# A nanobody against a DUF5615 protein, step by step

Let's begin with a tryptophan, the only one in our target, a DUF5615 domain-containing protein from the Terrabacteria group. It sits on a strand whose backbone is available for pairing, beside a helical patch rich in alanine and aspartate.

Here is the target: MRFLIDNNLSPAVAAGLRNQGHDAEHLRDYGLAAAPDEIVLDRARQEQRVLISADTDFGTLLASSGASEPSVLLVRRISGRRAAQIVAILVANLAAVADDLASGAIVVVGEDWLRVRPLPILRGK

And here is our starting nanobody: QVQLVESGGGSVQAGGSLRLSCAASGSILSVKLMGWYRQAPGKQRELVAAISDGGTTIYADFVKGRFTISRDNAKNTVYLQMNSLKPEDTAVYYCKALIRTHPDDMLYRNYWGQGTQVTVSS

Folding the sequences together gives this model.
């Protein structure tokens, strides 16, 4: 799959995903290390990449905008984890959510759980 | 509670075939992914094959077309047809499923079966 890795995750996460056969780039490589979240999301959409981040604000932003893309994969509880551990979590869960991410989704990954919300996120009215 | 029950394990000679089944039961709203892992003595548990609710399949490289995963979504059951078995396929085979159990929660959790022994003799 094609990924864009947010700055709150190490460039080593992108390298680890490439070693698993994915097309992964880090946001630093685009010169967007200080960019606002909307710019980061728009770049992921333009590049047709799933954004991987530890920042739950991306999920909130997609929900409020009503957008159908990009797909976002949010990794919870990364404090104290090394890049190799984060890669292992991602690789273990990608088989379950590859179709959702291709169709447009917000996926949140925990230690032994997933949450999957199809895009667009509709208000409960 | 959710339970995964494997069946179909056993002993066969090299070149033989086995068909594993795993049925998920209990309070199940949906099953996102079903798959098979195996663990040989002294080795780490490794993925064999998995199939999503949309029918997307993933196979480990060592399978090399010898195994076929399939699933019956109506029965929440996954199958592994294992052909051309080799002694190195000897392991405990575990069913795994990613399951949503609550209507107000888009949350899926991993569940594991107890395992079934597959033994392939030369």
């Amino acid at each position: 799959m094609r990924f864009l890795i947010d700055n709150n995750l190490s460039p080593a996460v992108a390298a680890g995903l490439r070693n698993q056969g994915h097309d992964a780039e880090h946001l630093r490589d685009y010169g967007l290390a200080a960019a606002p979240d909307e710019i980061v999301l728009d770049r992921a959409r333009q590049e047709q990449r799933v954004l991987i981040s530890a920042d739950t604000d991306f999920g909130t932003l997609l929900a409020s905008s009503g957008a159908s893309e990009p797909s976002v994969l949010l990794v919870r509880r990364i404090s104290g984890r090394r890049a190799a551990q984060i890669v292992a979590i991602l690789v273990a869960n990608l088989a379950a959510v590859a179709d959702d991410l291709a169709s447009g989704a917000i996926v949140v990954v925990g230690e032994d759980w997933l949450r999957v919300r199809p895009l667009p996120i509709l208000r409960g009215k | 509670q959710v339970q995964l029950v494997e069946s179909g394990g056993g002993s066969v000679q090299a070149g033989g075939s086995l068909r594993l089944s795993c049925a998920a039961s209990g309070s199940i709203l949906s099953v996102k992914l079903m798959g098979w892992y195996r663990q040989a003595p002294g080795k780490q548990r490794e993925l064999v094959a998995a199939i999503s609710d949309g029918g997307t399949t993933i196979y480990a490289d060592f399978v090399k077309g010898r195994f076929t995963i399939s699933r019956d979504n109506a029965k929440n059951t996954v199958y592994l047809q294992m052909n051309s078995l080799k002694p190195e396929d000897t392991a405990v085979y575990y069913c795994k499923a990613l399951i949503r159990t609550h209507p107000d929660d888009m949350l899926y959790r991993n569940y594991w079966g107890q395992g079934t022994q597959v033994t392939v003799s030369s």

We number sequentially along each chain, without an antibody numbering scheme. All structures and binding effects here are predictions, and experiments might show something different.

At the start, the binder's CDR3 runs alongside that strand: Met106, Tyr108 and Asn110 make backbone hydrogen bonds with target Val116, Leu114 and Asp112, while binder Leu107 rests against our tryptophan, Trp113. CDR1 and CDR2 cover the helical patch. At each step, a script makes replacements in the incumbent, the best design so far.

## Step 1: Met106Glu

Binder Met106 supplements its backbone bond by touching target Val116 and Arg117. With glutamate here, predicted binding is about the same, so we keep methionine. The glutamate meets target Arg115 and forms a salt bridge with Arg117, but loses the backbone bond to Val116. Gain and loss may cancel.

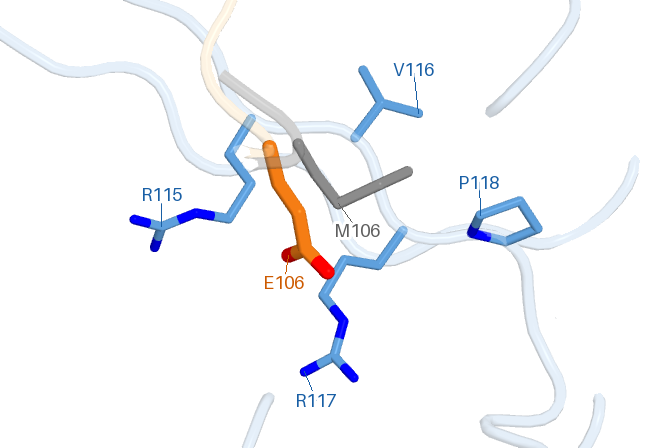
Met106Glu beside target Arg115, Val116 and Arg117, with the old side chain gray, the new one orange and target residues blue. Here and below, any dashes link polar atoms that lie close in one sampled model; the text follows the consensus of the predictions, so the two can differ.

## Step 2: Ser52Tyr

Over in CDR2, Ser52 hydrogen-bonds to target Asp99. Tyrosine is predicted to diminish binding, and serine stays. The ring lies against target Ala95 and Ala96, but the hydrogen bond disappears and binder Leu33 leaves Ala96. Perhaps the bulky newcomer crowds its neighbour.

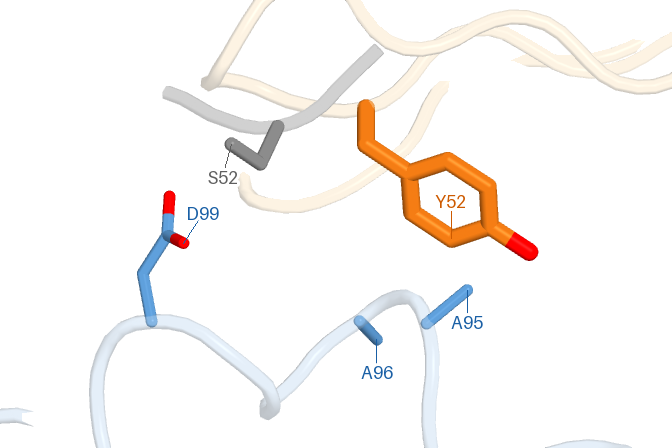
Ser52Tyr with target Ala95, Ala96 and Asp99.

## Step 3: Lys32Leu

Lys32, in CDR1, forms a salt bridge with target Asp100. What does leucine do? The design ranks about level, and the incumbent stands. Leucine touches target Ala96 instead, and that nonpolar contact may compensate for the missing charge pair.

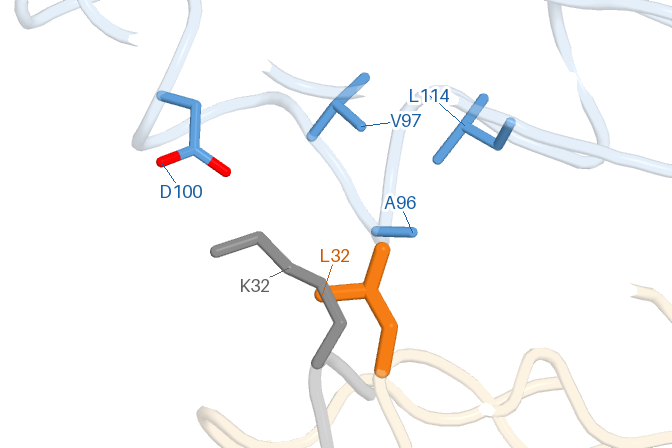
Lys32Leu near target Ala96, Val97 and Asp100.

## Step 4: Tyr108Val and Arg109Tyr

In CDR3, Tyr108 pairs with target Leu114 and touches Val116, while binder Arg109 makes a salt bridge with target Asp112. Make them valine and tyrosine, and predicted binding is far weaker. We keep neither.

Val108 retains its backbone bond and Tyr109 meets target Trp113. But the Val116 contact and the salt bridge vanish, as does binder Met106's backbone bond. The strand pairing seems to loosen, though this step cannot apportion the blame.

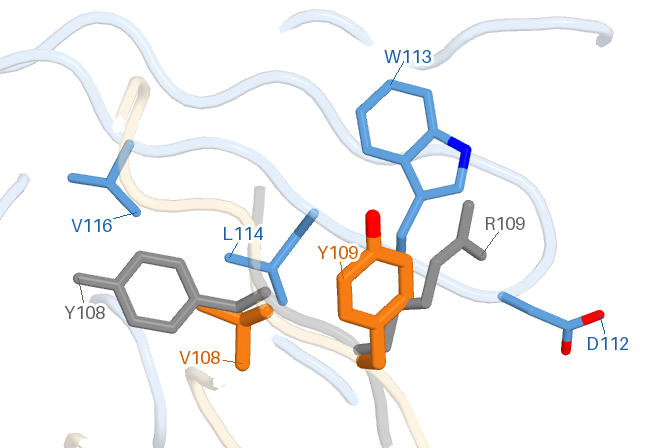
Tyr108Val and Arg109Tyr along target Asp112, Trp113, Leu114 and Val116.

## Step 5: Leu98Asp

Leu98 of CDR3 leans on target Leu114. Aspartate leaves the ranking essentially unchanged, so leucine remains. The new side chain only grazes target Asn93, Ala96 and Leu114. Since burying a charge is usually costly, this position is probably not tightly buried.

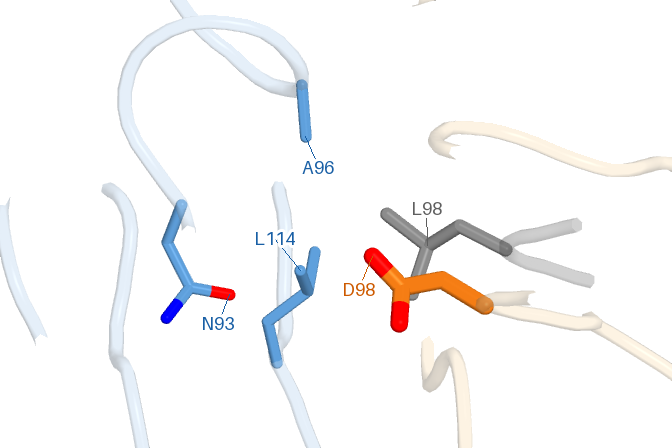
Leu98Asp facing target Asn93, Ala96 and Leu114.

## Step 6: Asn110Lys

CDR3's Asn110 bonds backbone to backbone with target Asp112. Lysine makes little difference to predicted binding and is not adopted. It preserves the bond and lies against Asp112 without forming a salt bridge. An opposite charge nearby apparently isn't enough.

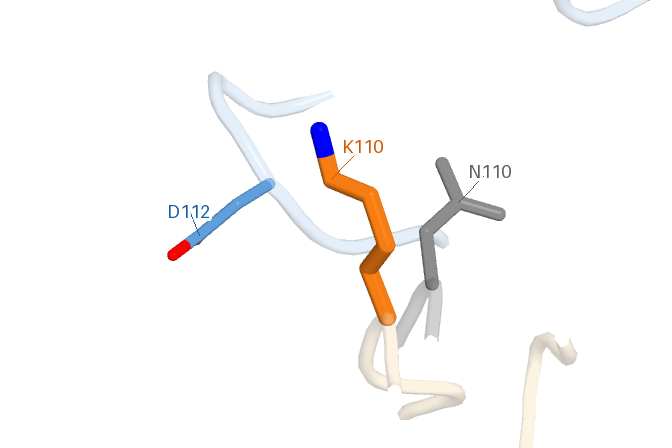
Asn110Lys next to target Asp112.

## Step 7: Asp105Met

Asp105, also in CDR3, only brushes target Arg115. Methionine is predicted to boost binding, giving us a new incumbent. It settles against Arg115. Why would a nonpolar residue suit an arginine? Remember that arginine carries its charge on a hydrocarbon stalk, which a flexible methionine could plausibly cover.

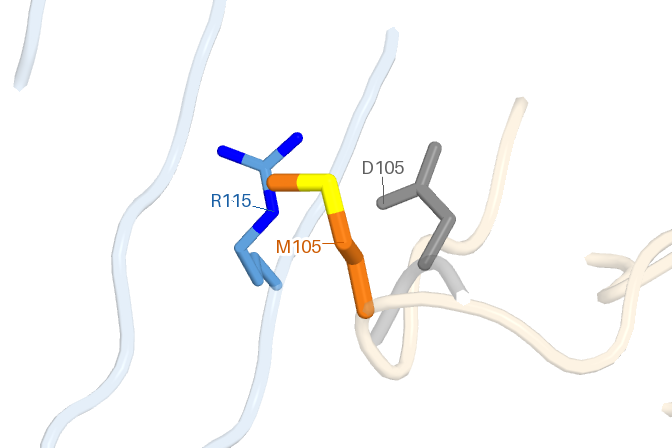
Asp105Met alongside target Arg115.

## Step 8: Ser52Ala and Tyr108Leu

In this incumbent's model, binder Ser52 just skims target Ala95 and Ala96, and binder Tyr108 pairs with target Leu114. With alanine and leucine, the design ranks worse and is set aside.

Ala52 touches target Ala95, which binder Leu33 loses. Leu108 keeps its backbone bond and adds contact with target Leu114. Either replacement could be responsible, although both designs lacking Tyr108 have now fared poorly.

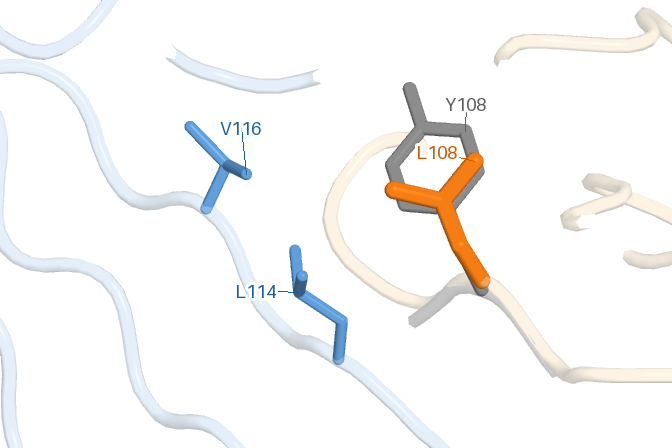
Tyr108Leu with target Leu114 and Val116.

## Step 9: Leu33Phe and Leu98Ile

CDR1's Leu33 covers target Ala95 and Ala96, and CDR3's Leu98 touches target Leu114. Predicted binding is weaker with phenylalanine and isoleucine, so both leucines stay.

The new residues keep the same partners. Binder Lys32 loses target Ala96, while binder Thr56, Lys96 and Arg109 gain polar links to target Asp99, Ala92 and Asp112. These contacts don't explain the decline.

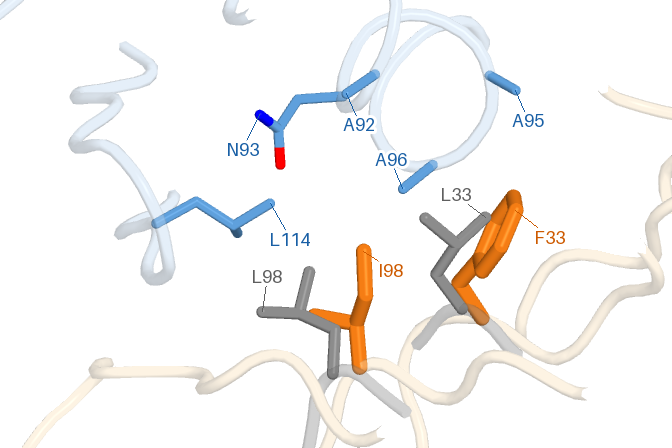
Leu33Phe and Leu98Ile around target Ala92, Ala95, Ala96 and Leu114.

## Step 10: Thr56Ile and Asn110Thr

Thr56 in CDR2 now rests on target Ala95, and Asn110 in CDR3 touches and pairs with target Asp112. Put in isoleucine and threonine, and the design ranks better. Both join the incumbent.

Ile56 stays on Ala95, offering its methyl group a fully nonpolar partner. Thr110 keeps the earlier contacts and adds a hydrogen bond to the backbone of Asp112. Either could help, and we cannot separate their contributions.

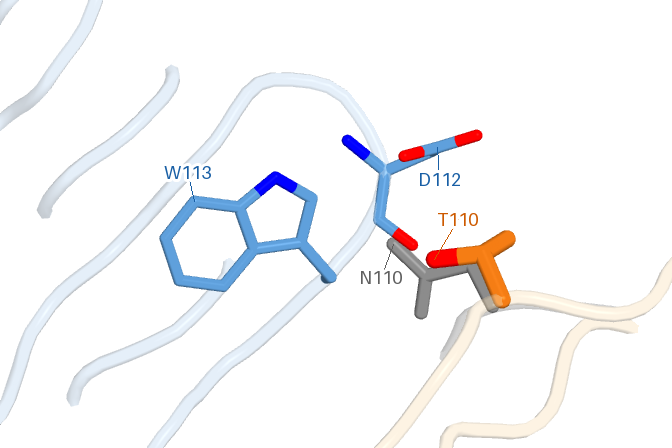
Asn110Thr beside target Asp112 and Trp113.

## Step 11: Met106Glu

Binder Met106 now holds target Val116 through its backbone bond alone. In this setting, glutamate is predicted to boost binding, and we carry it forward.

Glu106 keeps that bond and presses against Val116, despite lying near the like charge of target Asp100. In step 1, the same replacement lost the bond and brought no gain. The intervening changes may let the loop accept glutamate while staying paired.

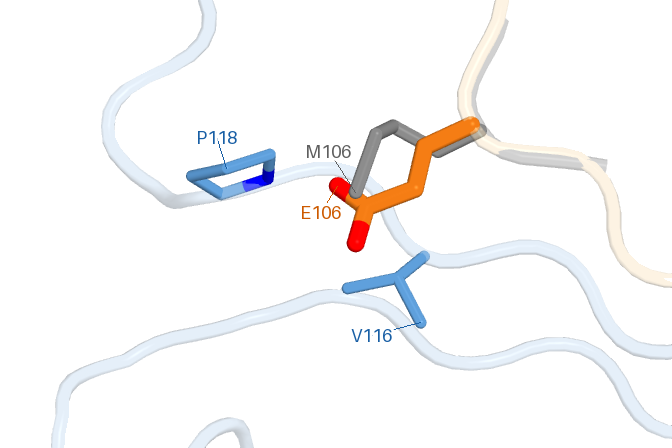
Met106Glu near target Val116 and Pro118.

## Step 12: Arg109Tyr

By now, CDR3's Arg109 has only glancing contact with target Asp112 and Trp113. Tyrosine ranks about equal, so arginine stays. The ring lies against Trp113, apparently to little benefit. This points toward Tyr108Val as the trouble in step 4, though Arg109 had a salt bridge to lose then.

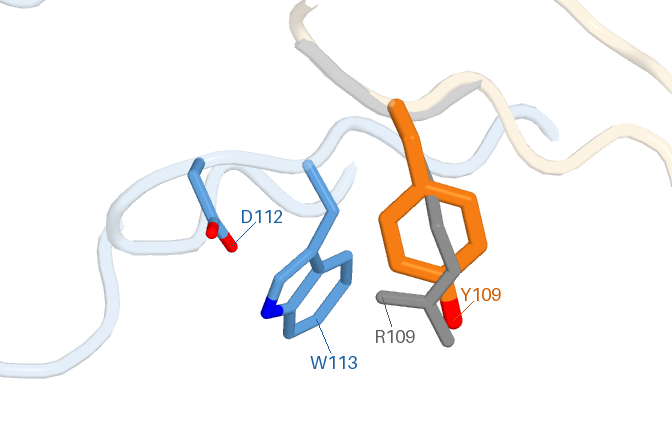
Arg109Tyr with target Asp112 and Trp113.

## Step 13: Tyr108Ile

Binder Tyr108, the backbone partner of target Leu114, now changes on its own. With isoleucine, predicted binding is weaker, and we retain tyrosine.

Ile108 keeps the bond and adds contact with Leu114. Binder Lys32 loses its salt bridge to target Asp100, while binder Glu106 leaves Asp100 for a bridge with target Arg117, and binder Ser52 meets target Ala95. These mixed changes give no clear cause. Still, designs with valine, leucine or isoleucine here all fall behind, so the tyrosine may help position the loop.

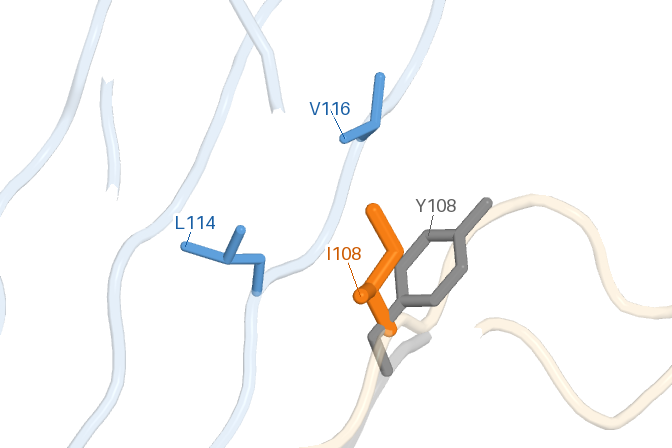
Tyr108Ile against target Leu114 and Val116.

## Step 14: Asp104Gly

Asp104 in CDR3 has no lasting contact with the target. Predicted binding holds steady with glycine, and the incumbent is unchanged. Glycine finds no partner either, so this position probably lies outside the interface.

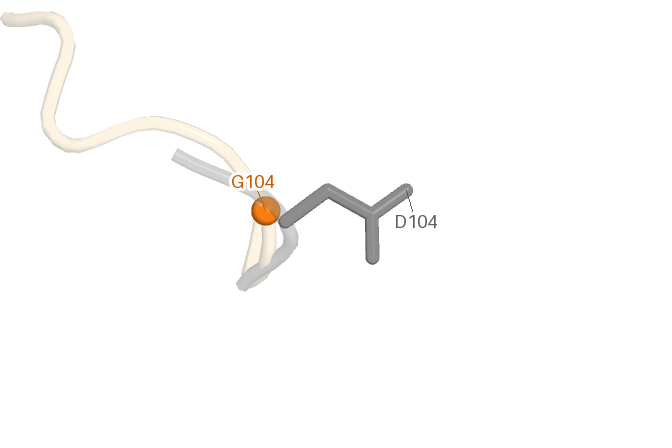
Asp104Gly, with no target residue close enough to draw.

## Step 15: Ile56Met and Thr110Lys

Binder Ile56 sits on target Ala95, and binder Thr110 holds target Asp112 through both backbone and side chain. With methionine and lysine, the design ranks far worse, and both are dropped.

Met56 reaches target Ala95 and Ala98, and binder Leu33 gains Ala95, but binder Ile58 loses target Val91. Lys110 keeps the backbone pairing without threonine's extra bond. Lysine matched asparagine earlier, so the cost may come from losing that bond, disturbing CDR2, or both.

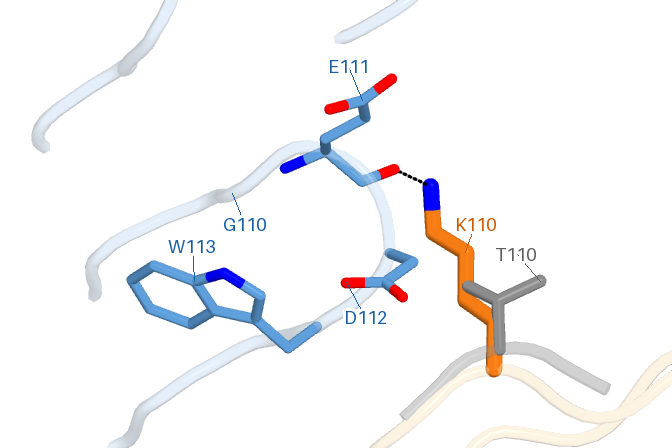
Thr110Lys near target Glu111, Asp112 and Trp113.

## Step 16: Gly54Ser

Gly54 in CDR2 makes no consistent target contact. Serine neither boosts nor diminishes predicted binding appreciably, and glycine stays. The serine does hydrogen-bond to target Asp99, but that bond may do little more than replace one with water.

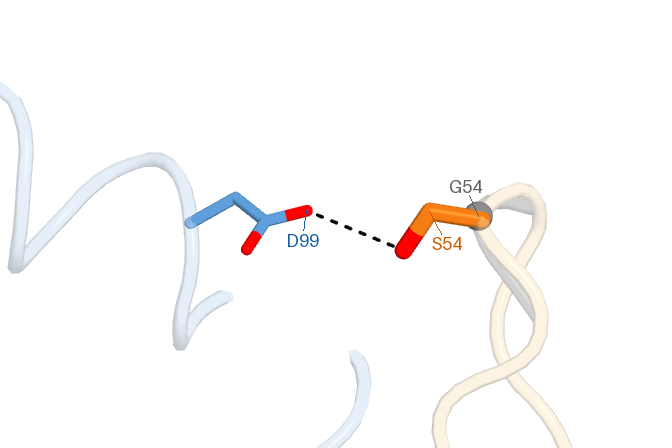
Gly54Ser beside target Asp99.

## Step 17: Leu98Val and Thr110Trp

In CDR3, Leu98 now lightly brushes target Asn93, Ala96 and Leu114, while Thr110 hydrogen-bonds to target Asp112. Valine and tryptophan together are predicted to diminish binding sharply, so the incumbent holds.

Val98 touches target Leu114. Trp110 stays paired and spreads over target Asn93, Val109, Glu111, Asp112 and Trp113, but lacks threonine's extra bond. Binder Glu106 also gains a salt bridge with target Arg117. The large ring may shift the loop, although valine could share the blame.

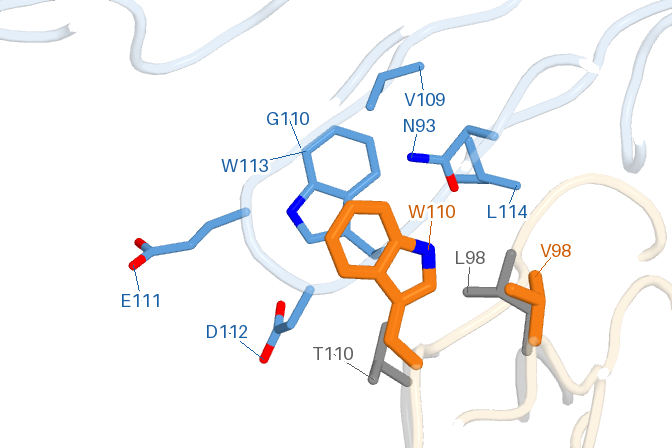
Thr110Trp and Leu98Val among target Asn93, Val109, Glu111, Asp112, Trp113 and Leu114.

## Together: Thr56Ile, Asp105Met, Met106Glu and Asn110Thr

Our best design is the incumbent from step 11. It ranks far better than the start, and its interface is predicted with confidence.

Here is its sequence: QVQLVESGGGSVQAGGSLRLSCAASGSILSVKLMGWYRQAPGKQRELVAAISDGGITIYADFVKGRFTISRDNAKNTVYLQMNSLKPEDTAVYYCKALIRTHPDMELYRTYWGQGTQVTVSS

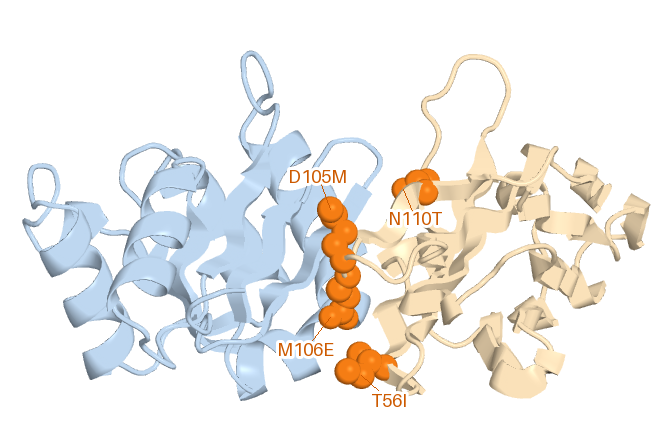
The final complex, with the target pale blue, the binder pale orange and side chains that differ from the start as orange spheres.

So what does this target want? The predictions favor a CDR3 paired along its strand, with binder positions 106, 108 and 110 bonded to target Val116, Leu114 and Asp112. They favor tyrosine at 108, and glutamate at 106 where the pairing survives. At 110, the best design has small, hydrogen-bonding threonine. Alongside, nonpolar binder Met105 and Leu107 cover target Arg115 and Trp113, though we never varied the leucine.

On the helical patch, the favored design lays medium-sized aliphatic side chains, binder Leu33, Ile56 and Ile58, over target Val91, Ala95 and Ala96. Remember that Ile56 and Thr110 share their credit.

The predictions argue against tyrosine at binder position 52 and branched aliphatic residues at 108. Less certainly, since they came in pairs, they disfavor phenylalanine at 33, methionine at 56 and tryptophan at 110. And be wary of collecting contacts for their own sake: here, a new salt bridge or a broader footprint brings no predicted gain when existing interactions are lost along the way.